The target is a CBS domain-containing protein from Rhodobacterales.

Target sequence: MRDVHQIMQSDVTIITPDTTAQAVAALMQARNIGFVPVCENRRPVGVVTDRDIVLRLMCRTGLGADMSVGQIMSEPVITCRADDSISHGAGIMGDYQIRRLIVCDDDGQIVGILSLGDIARDVCEKTAGETLGEIVEFR

Starting nanobody, numbered sequentially along the chain: QVQLQESGGGLVQAGGSLRLSCKASGIILSHYLTTWYRQAPGKERELVALIFSTGFISTVDSVKGRFTISRDNVQNTVYLEMNNLKPEDTAVYYCNADNYYLNSNYWGQGTQVTVSS

A model of the two together, with the target as the first chain:
């Protein structure tokens, strides 16, 4: 049985609450990502999505690119532990109806992001491998 | 089941005051961006004021200084205090709660505010 850390994205882009919305949007573009954890001393305190930038800031009067993510970020942060089972992580996603979890170590510091896509790829790779193994055994 | 229930509307003379309430059940409002909208007859729904989960607030220029949004986390309720009401404030006022990370967007049924001259 595999743990979350074995399939998660461990190269995590993070920002601090004082990061401006403009800087986050540039970071999202440069790294081709739409979900960014907001952290203080590597401890997650919120999240910002590209939808937050587009729909909350660019479409609303009185809000703009110079606002900090600490003013507009989403709470709560939904987390799991790196040594949790994948099925436990999937359960949390189902319970909260979310597609991404922030993965933390025992000290509460961020070590990765687990996505529904990561879980789906793991399931698909096992199914394909089992099918190919049966074909080869058949000769 | 998630429910947003607005209350506190009614008929008031120009210059008067009302306090609207949006009480939630089935969600914790402090996890949501909560927005008051209003819609006058024949007009599009417009944003009035909002409060982020972080507590940061914004109000539109047309009501700035007259309307104040606030949240009571114990009561799980967001308020809109409306002072110095004008006939042009007459509308149905709606409460909306959204959180893109939680894939959640909820609307109340609205409460009528009528300001007579």
């Amino acid at each position: 049985m595999r743990d979350v850390h074995q399939i998660m994205q461990s190269d995590v882009t993070i920002i601090t609450p004082d990061t401006t919305a403009q800087a986050v949007a540039a970071l999202m573009q440069a790294r081709n990502i739409g979900f960014v954890p907001v952290c203080e001393n590597r401890r997650p305190v919120g999240v910002v999505t590209d939808r937050d930038i587009v729909l909350r800031l660019m479409c609303r009067t009185g809000l703009g690119a110079d606002m900090s993510v600490g003013q507009i970020m989403s709470e709560p942060v939904i987390t799991c532990r790196a040594d949790d089972s994948i099925s436990h992580g999937a359960g949390i996603m189902g319970d909260y109806q979310i597609r991404r979890l922030i993965v933390c170590d025992d000290d509460g510091q961020i070590v990765g992001i687990l996505s529904l896509g990561d879980i789906a790829r793991d399931v698909c790779e096992k199914t394909a491998g089992e099918t190919l193994g049966e074909i080869v055994e058949f000769r | 089941q998630v429910q947003l229930q607005e209350s506190g509307g009614g008929l008031v003379q120009a210059g008067g005051s009302l306090r609207l309430s949006c009480k939630a059940s089935g969600i914790i409002l402090s996890h949501y961006l909560t927005t008051w909208y209003r819609q006058a007859p024949g007009k599009e729904r417009e944003l009035v004021a909002l409060i982020f989960s972080t507590g940061f607030i914004s109000t539109v220029d047309s009501v700035k200084g007259r309307f104040t949004i606030s949240r009571d986390n114990v009561q799980n309720t967001v308020y809109l205090e409306m002072n110095n009401l004008k006939p042009e404030d007459t509308a149905v006022y709606y409460c909306n709660a959204d959180n893109y990370y939680l894939n959640s967007n909820y609307w109340g049924q609205g409460t009528q505010v009528t300001v007579s001259s």

All structures and changes in binding described here come from a computational assessment of predicted interfaces, not from measurement.

The first mutant carries Leu102→Phe in the binder's CDR3, where leucine only grazes the target's Tyr96, Gln97 and Ile98. The substitution is predicted to be neutral, and the starting design remains the baseline. The ring rests against target Ile78 and Ile98, but this added hydrophobic contact brings no clear advantage here.

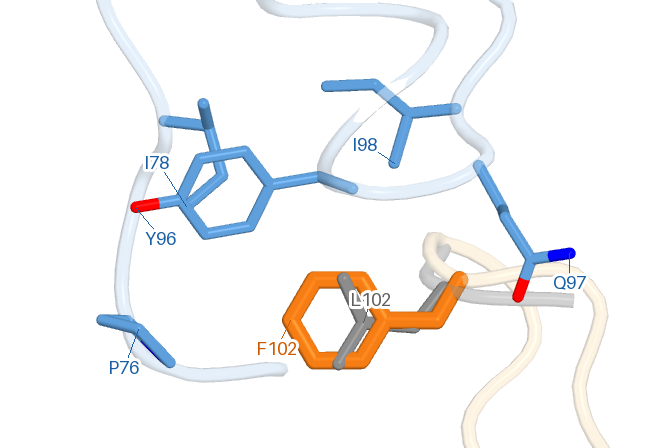
Leu102→Phe near target Ile78, Tyr96, Gln97 and Ile98, with the old side chain gray, the new one orange and target residues blue. Here and below, any dashes link polar atoms that lie close in one sampled model; the description keeps to bonds found in a majority of the models.

Ser53→Asn changes a CDR2 residue that hydrogen-bonds to the backbone of target Met73. This mutant comes out far behind in the prediction. It cannot be placed reliably on the target, so its contacts are unknown. Possibly the amide fails to reproduce the serine's bond and offers nothing in exchange.

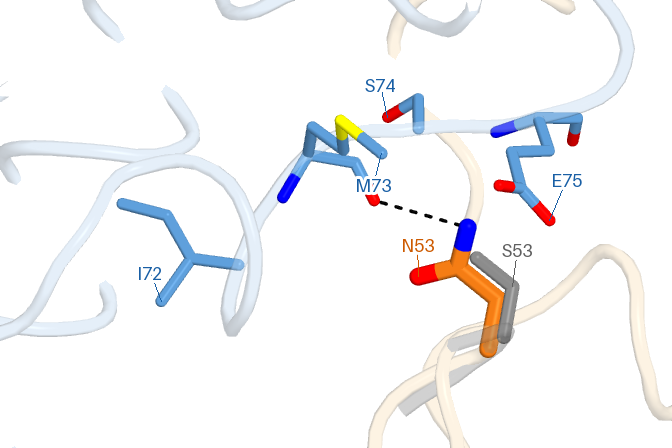
Ser53→Asn beside target Ile72, Met73, Ser74 and Glu75.

Phe52→Asn/Asp98→Glu/Tyr101→His alters both CDR2 and CDR3. Phe52 lies against target Leu63 and Ile72, and Asp98 holds target Arg56 through a salt bridge and a backbone hydrogen bond. Tyr101 nestles among target Phe35, Val47, Ile78 and Ile98, bonding to the backbone of Ile78 and Arg100. The combination is predicted to diminish binding greatly. No dependable complex emerges. Replacing two large aromatics with smaller polar groups is a plausible cause, though no single substitution can be blamed.

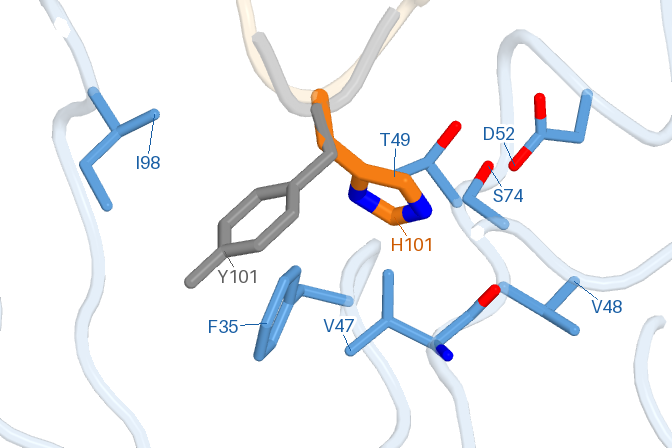
Tyr101→His laid onto the earlier design's pose, among target residues including Phe35, Val47 and Ile98.

Tyr101→Pro changes only the tyrosine that fills that hydrophobic site and bonds to the target backbone. It is predicted to be strongly deleterious, and the binder finds no convincing position. Proline has neither the ring's reach nor its hydroxyl, and it restricts the main chain, so it probably empties the site and may also distort CDR3.

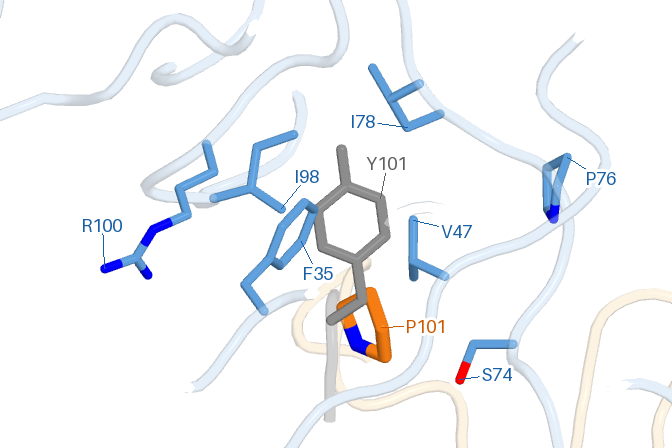
Tyr101→Pro with target Phe35, Val47, Ile78, Ile98 and Arg100.

In CDR2, Phe52→Pro replaces the ring that meets target Leu63 and Ile72. The prediction puts this mutant far behind the baseline, with no trustworthy bound arrangement. Lost hydrophobic contact could explain the result, as could a disturbed backbone at the base of the loop.

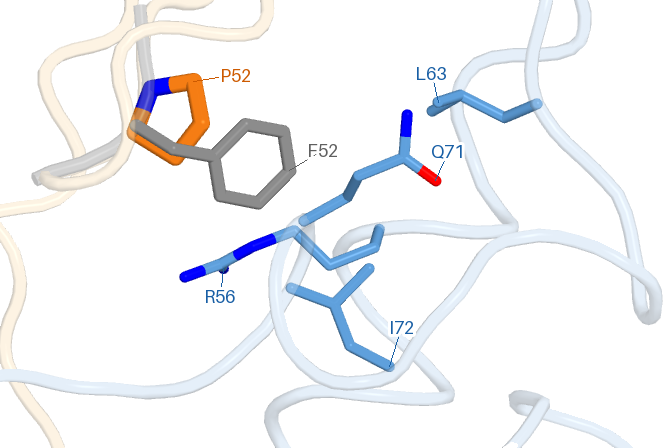
Phe52→Pro near target Arg56, Leu63, Gln71 and Ile72.

Phe56→Ile concerns another CDR2 aromatic, which leans on target Met67 and Gln71. Predicted binding is sharply diminished, and the new contacts cannot be assigned. Hydrophobicity alone seems insufficient here: a shorter, β-branched side chain may not cover the surface that a flat ring does.

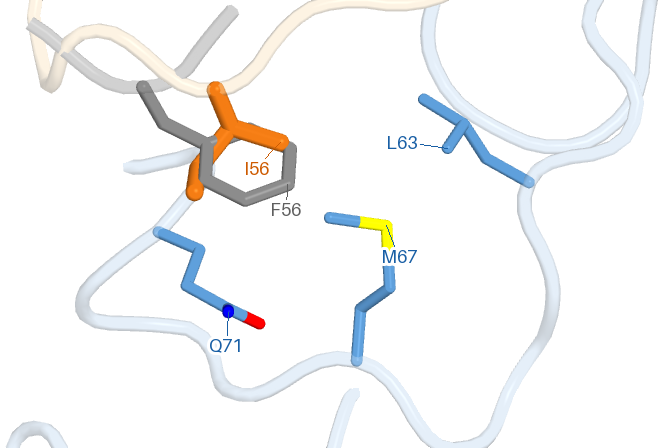
Phe56→Ile alongside target Leu63, Met67 and Gln71.

Ser58→Phe enlarges a CDR2 residue that touches target Leu63. The mutant comes out ahead in the prediction and becomes the baseline. Phenylalanine keeps the Leu63 contact and extends to target Thr61, which the binder's Leu50 now also meets. The ring likely buries more of this target loop than a small, polar serine can.

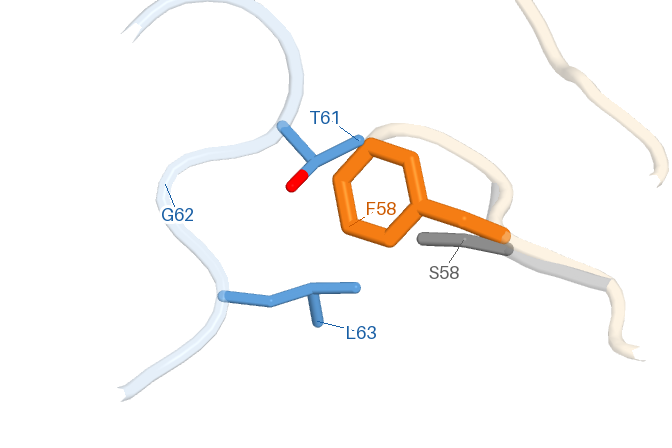
Ser58→Phe beside target Thr61, Gly62 and Leu63.

On this background, Asn103→Asp changes a CDR3 residue that hydrogen-bonds to the backbone of target Gln97. The substitution is predicted to be deleterious and is dropped. Aspartate loses the bond and makes only glancing contact with target Gln97 and Arg99. The two side chains are similar in shape, but a carboxylate cannot donate a hydrogen bond as an amide can, which may be the deciding difference.

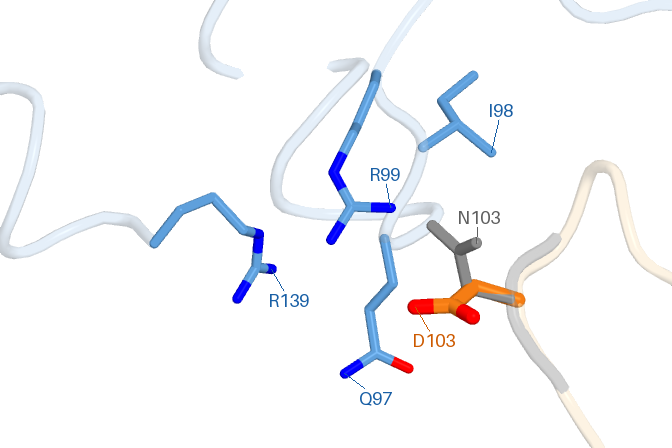
Asn103→Asp near target Gln97, Ile98 and Arg99.

Leu33→Glu/Phe52→Glu/Phe56→Met replaces three nonpolar binder residues. Leu33 in CDR1 contacts target Arg56, Phe52 contacts target Ile72, and Phe56 contacts target Met67 and Gln71. The mutant is predicted to be severely deleterious and yields no reliable complex. The cost of burying carboxylates and the loss of both CDR2 rings could each contribute, but their effects cannot be separated.

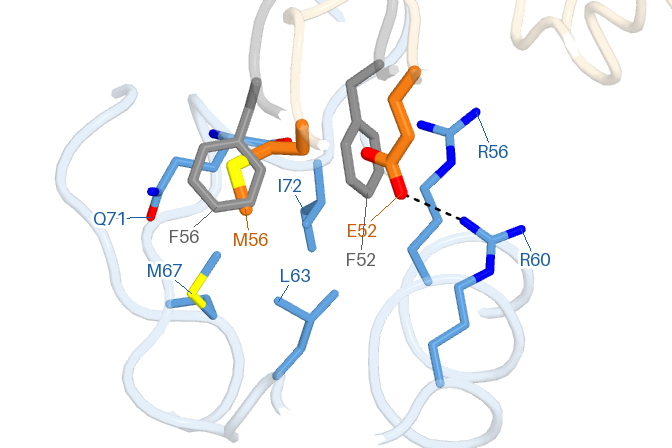
Phe52→Glu and Phe56→Met with target Arg56, Leu63, Met67, Gln71 and Ile72.

Ser53→Glu exchanges a serine that, in the current baseline, bonds to the backbone of target Met73 and Glu75 and rests against Glu75. It is predicted to boost binding and joins Phe58 in the baseline. Glutamate gives up the backbone bonds but forms a salt bridge with target Arg56 while lying along Ser74 and Glu75. Its charge and reach apparently provide compensation that the shorter, neutral asparagine could not.

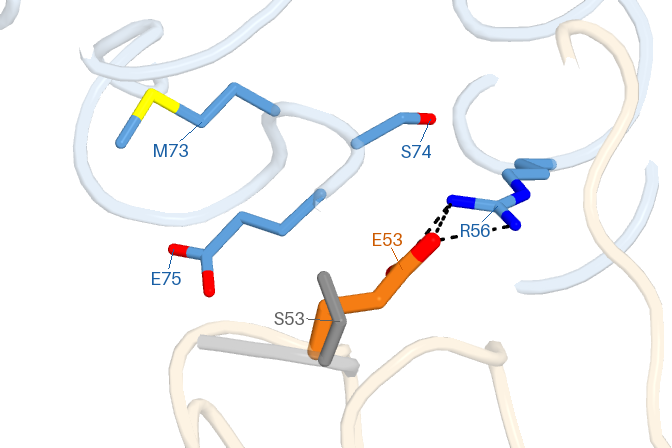
Ser53→Glu with target Arg56, Met73, Ser74 and Glu75.

Asp98→Glu/Asn99→Ser/Leu102→Phe lies wholly in CDR3. At this stage Asp98 pairs with target Arg56 and Arg60, Asn99 bonds to the backbone of target Glu75, and Leu102 touches target Ile78. The set is predicted to be beneficial, and all three substitutions are carried forward.

Glu98 retains the salt bridge and backbone bond to Arg56 but releases Arg60, which now meets the binder's Tyr37 and Leu50. Ser99 only brushes Arg56, while Phe102 spreads over target Pro76, Ile78, Tyr96 and Ile98. Tyr101 gains contact with target Ser74 and loses its bond to Arg100, and Glu53 leaves target Glu75. The broader hydrophobic contact is a tempting explanation, but Leu102→Phe alone was neutral in the starting design, so the credit belongs to the combination.

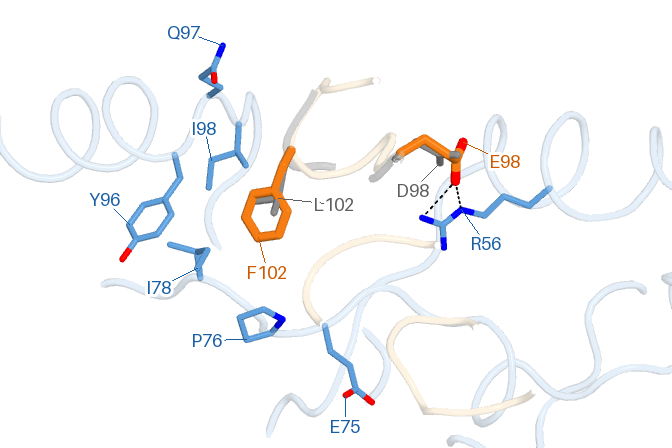
Asp98→Glu and Leu102→Phe with target Arg56, Pro76, Ile78, Tyr96 and Ile98.

Thr35→Trp places a large ring at a CDR1 position that scarcely reaches target Arg60. In the prediction, the mutant comes out behind. Tryptophan does lie against Arg60, Glu98 gains a salt bridge to it, and Leu50 and Phe58 reach target Thr61. However, Tyr37 and Leu50 lose their hold on Arg60, and Glu53 parts from target Ser74. The indole may displace interactions worth more than those it adds.

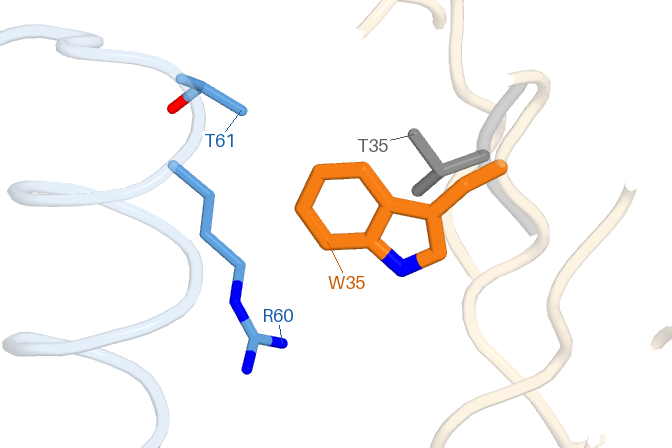
Thr35→Trp beside target Arg60 and Thr61.

Phe102→Tyr adds a hydroxyl to the ring covering target Pro76, Ile78, Tyr96 and Ile98. This is predicted to diminish binding, so phenylalanine stays. Tyrosine keeps all these neighbors except Pro76, and the adjacent Asn103 loses its bond to target Gln97. Accommodating a polar group on this largely nonpolar patch may shift the ring and the loop with it.

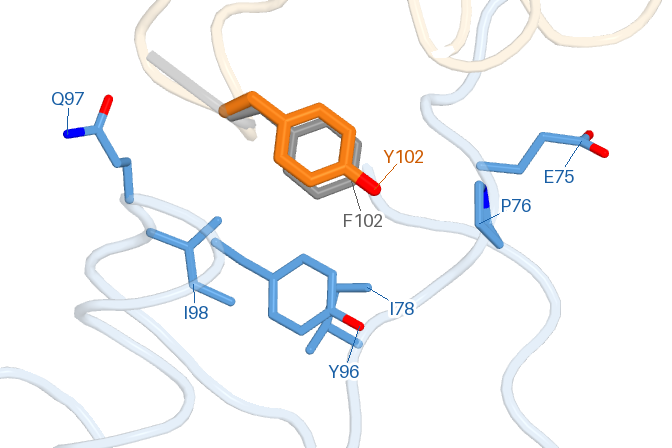
Phe102→Tyr among target Pro76, Ile78, Tyr96, Gln97 and Ile98.

Tyr100→Leu replaces a CDR3 ring that sits against Arg51, Leu55 and Arg56 on a target helix. The predicted effect is deleterious. Leucine touches Arg51, Asp52 and Leu55 but not Arg56, which the binder's Phe52 now contacts. Glu53 also loses target Ser74, and Asn103 its bond to target Gln97. An aromatic face is a good partner for arginine, and an aliphatic side chain probably cannot fill that role as well.

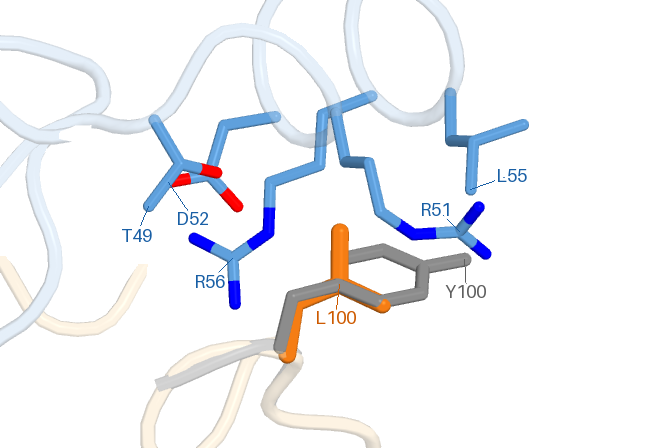
Tyr100→Leu against target Arg51, Asp52, Leu55 and Arg56.

Leu33→Met varies the CDR1 residue that also flanks target Arg56. The mutant comes out about level in the prediction, and leucine is retained. Methionine makes the same contact, and Phe52 additionally reaches the arginine. Either nonpolar side chain appears adequate at this position.

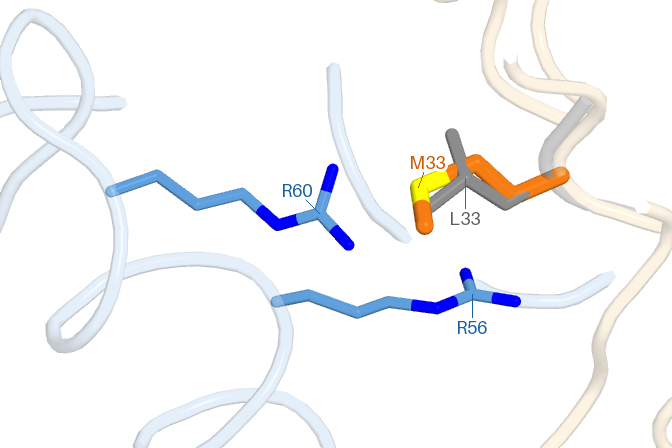
Leu33→Met near target Arg56 and Arg60.

In Glu53→Ser/Phe58→Glu/Ser104→Ala, the outgoing Glu53 pairs with target Arg56 and touches Ser74, Phe58 covers target Gly62 and Leu63, and Ser104 skims target Gln97. The mutant falls behind the baseline in the prediction. Ser53 recovers its bonds to the backbone of target Met73 and Glu75, Glu58 stays against Gly62 and Leu63, and Ala104 has no persistent partner. Thr54 and Tyr100 gain contacts with target Glu75 and Asp52, respectively. Undoing two earlier gains, the salt bridge and the ring, likely accounts for the decline, although the share of each substitution is unknown.

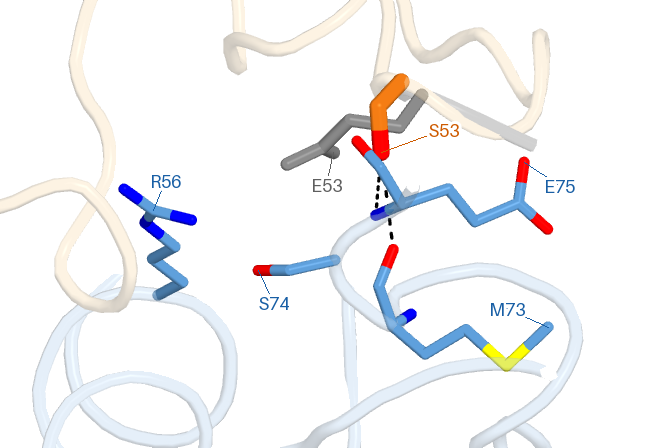
Glu53→Ser with target Arg56, Met73, Ser74 and Glu75.

Thr54→Tyr changes a CDR2 residue that fits against target Gln71 and Met73 and hydrogen-bonds to the Gln71 backbone. It is predicted to be strongly deleterious. Tyrosine leaves Gln71, bonds instead to the backbone of target Val45, and lies on Met73 and Glu75. Phe52 picks up target Arg56, Leu63 and Gln71, while Tyr37 loses target Arg60 and Glu53 loses target Ser74. Such scattered changes suggest that the bulky ring forces the binder to sit differently, at a cost the new contacts do not repay.

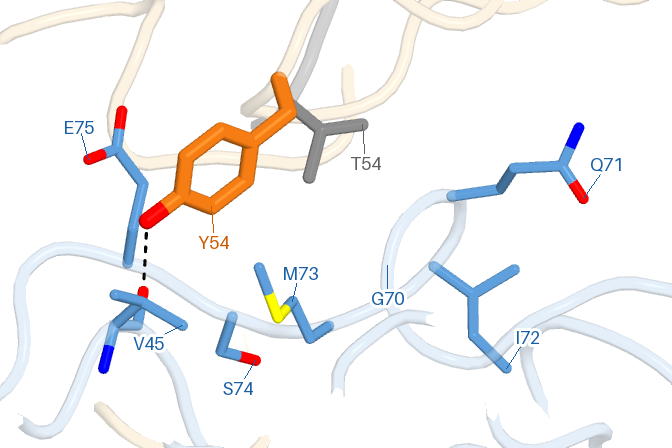
Thr54→Tyr near target Val45, Gln71, Met73 and Glu75.

Thr54→Asp puts a charged side chain of similar size in place of the same threonine, next to target Gln71 and Met73. The mutant comes out far behind in the prediction, without a credible bound structure. Small size is evidently not enough. Aspartate lacks threonine's hydroxyl donor and methyl group, and its charge may be poorly tolerated so near the target backbone.

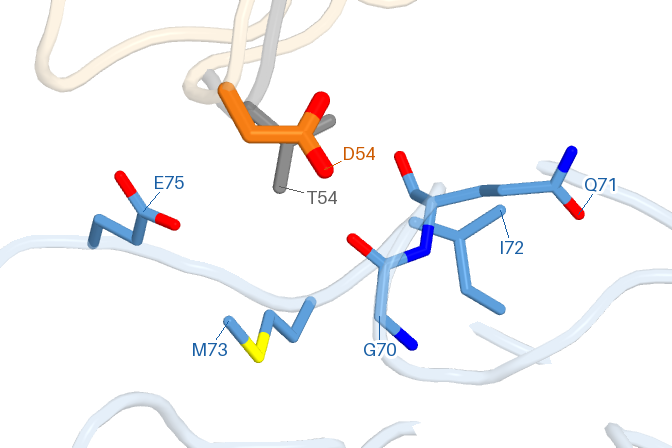
Thr54→Asp laid onto the earlier design's pose, beside target Gln71, Ile72 and Met73.

The best design overall carries Ser53→Glu/Ser58→Phe/Asp98→Glu/Asn99→Ser/Leu102→Phe. It comes out far ahead of the starting nanobody in the prediction, and its interface is modelled with confidence.

Final sequence: QVQLQESGGGLVQAGGSLRLSCKASGIILSHYLTTWYRQAPGKERELVALIFETGFIFTVDSVKGRFTISRDNVQNTVYLEMNNLKPEDTAVYYCNAESYYFNSNYWGQGTQVTVSS

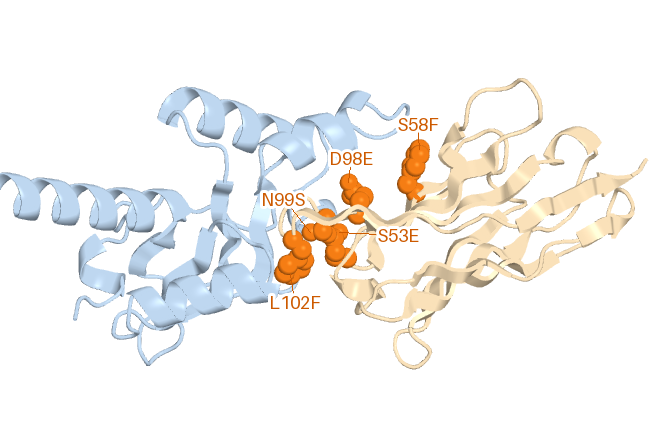
The whole final complex, with the target pale blue, the binder pale orange and the side chains that differ from the start as orange spheres.

Against this target, the predictions favor a binder that covers nonpolar surface with aromatic rings from both CDR2 and CDR3. In CDR2, these are Phe52 on target Ile72, Phe56 on Met67 and Gln71, and Phe58 on the loop around Leu63. In CDR3, they are Tyr100 on the target helix, Tyr101 in the site lined by target Phe35, Val47, Ile78 and Ile98, and Phe102 on the neighboring patch, favored in company with Glu98 and Ser99. Target Arg56 is the focus of charge pairing, best served by acidic residues at binder positions 53 and 98, with leucine or methionine alongside at 33. The target backbone at Gln71 and Gln97 is best met by compact, neutral hydrogen-bonding residues, Thr54 and Asn103.

The predictions disfavor replacing the rings with proline or aliphatic side chains, as well as aspartate at binder position 54 or 103, asparagine at 53, bulky rings at 35 or 54, and a hydroxyl on the ring at 102. Added bulk or charge appears to help only where it finds a suitable partner without costing more valuable interactions nearby.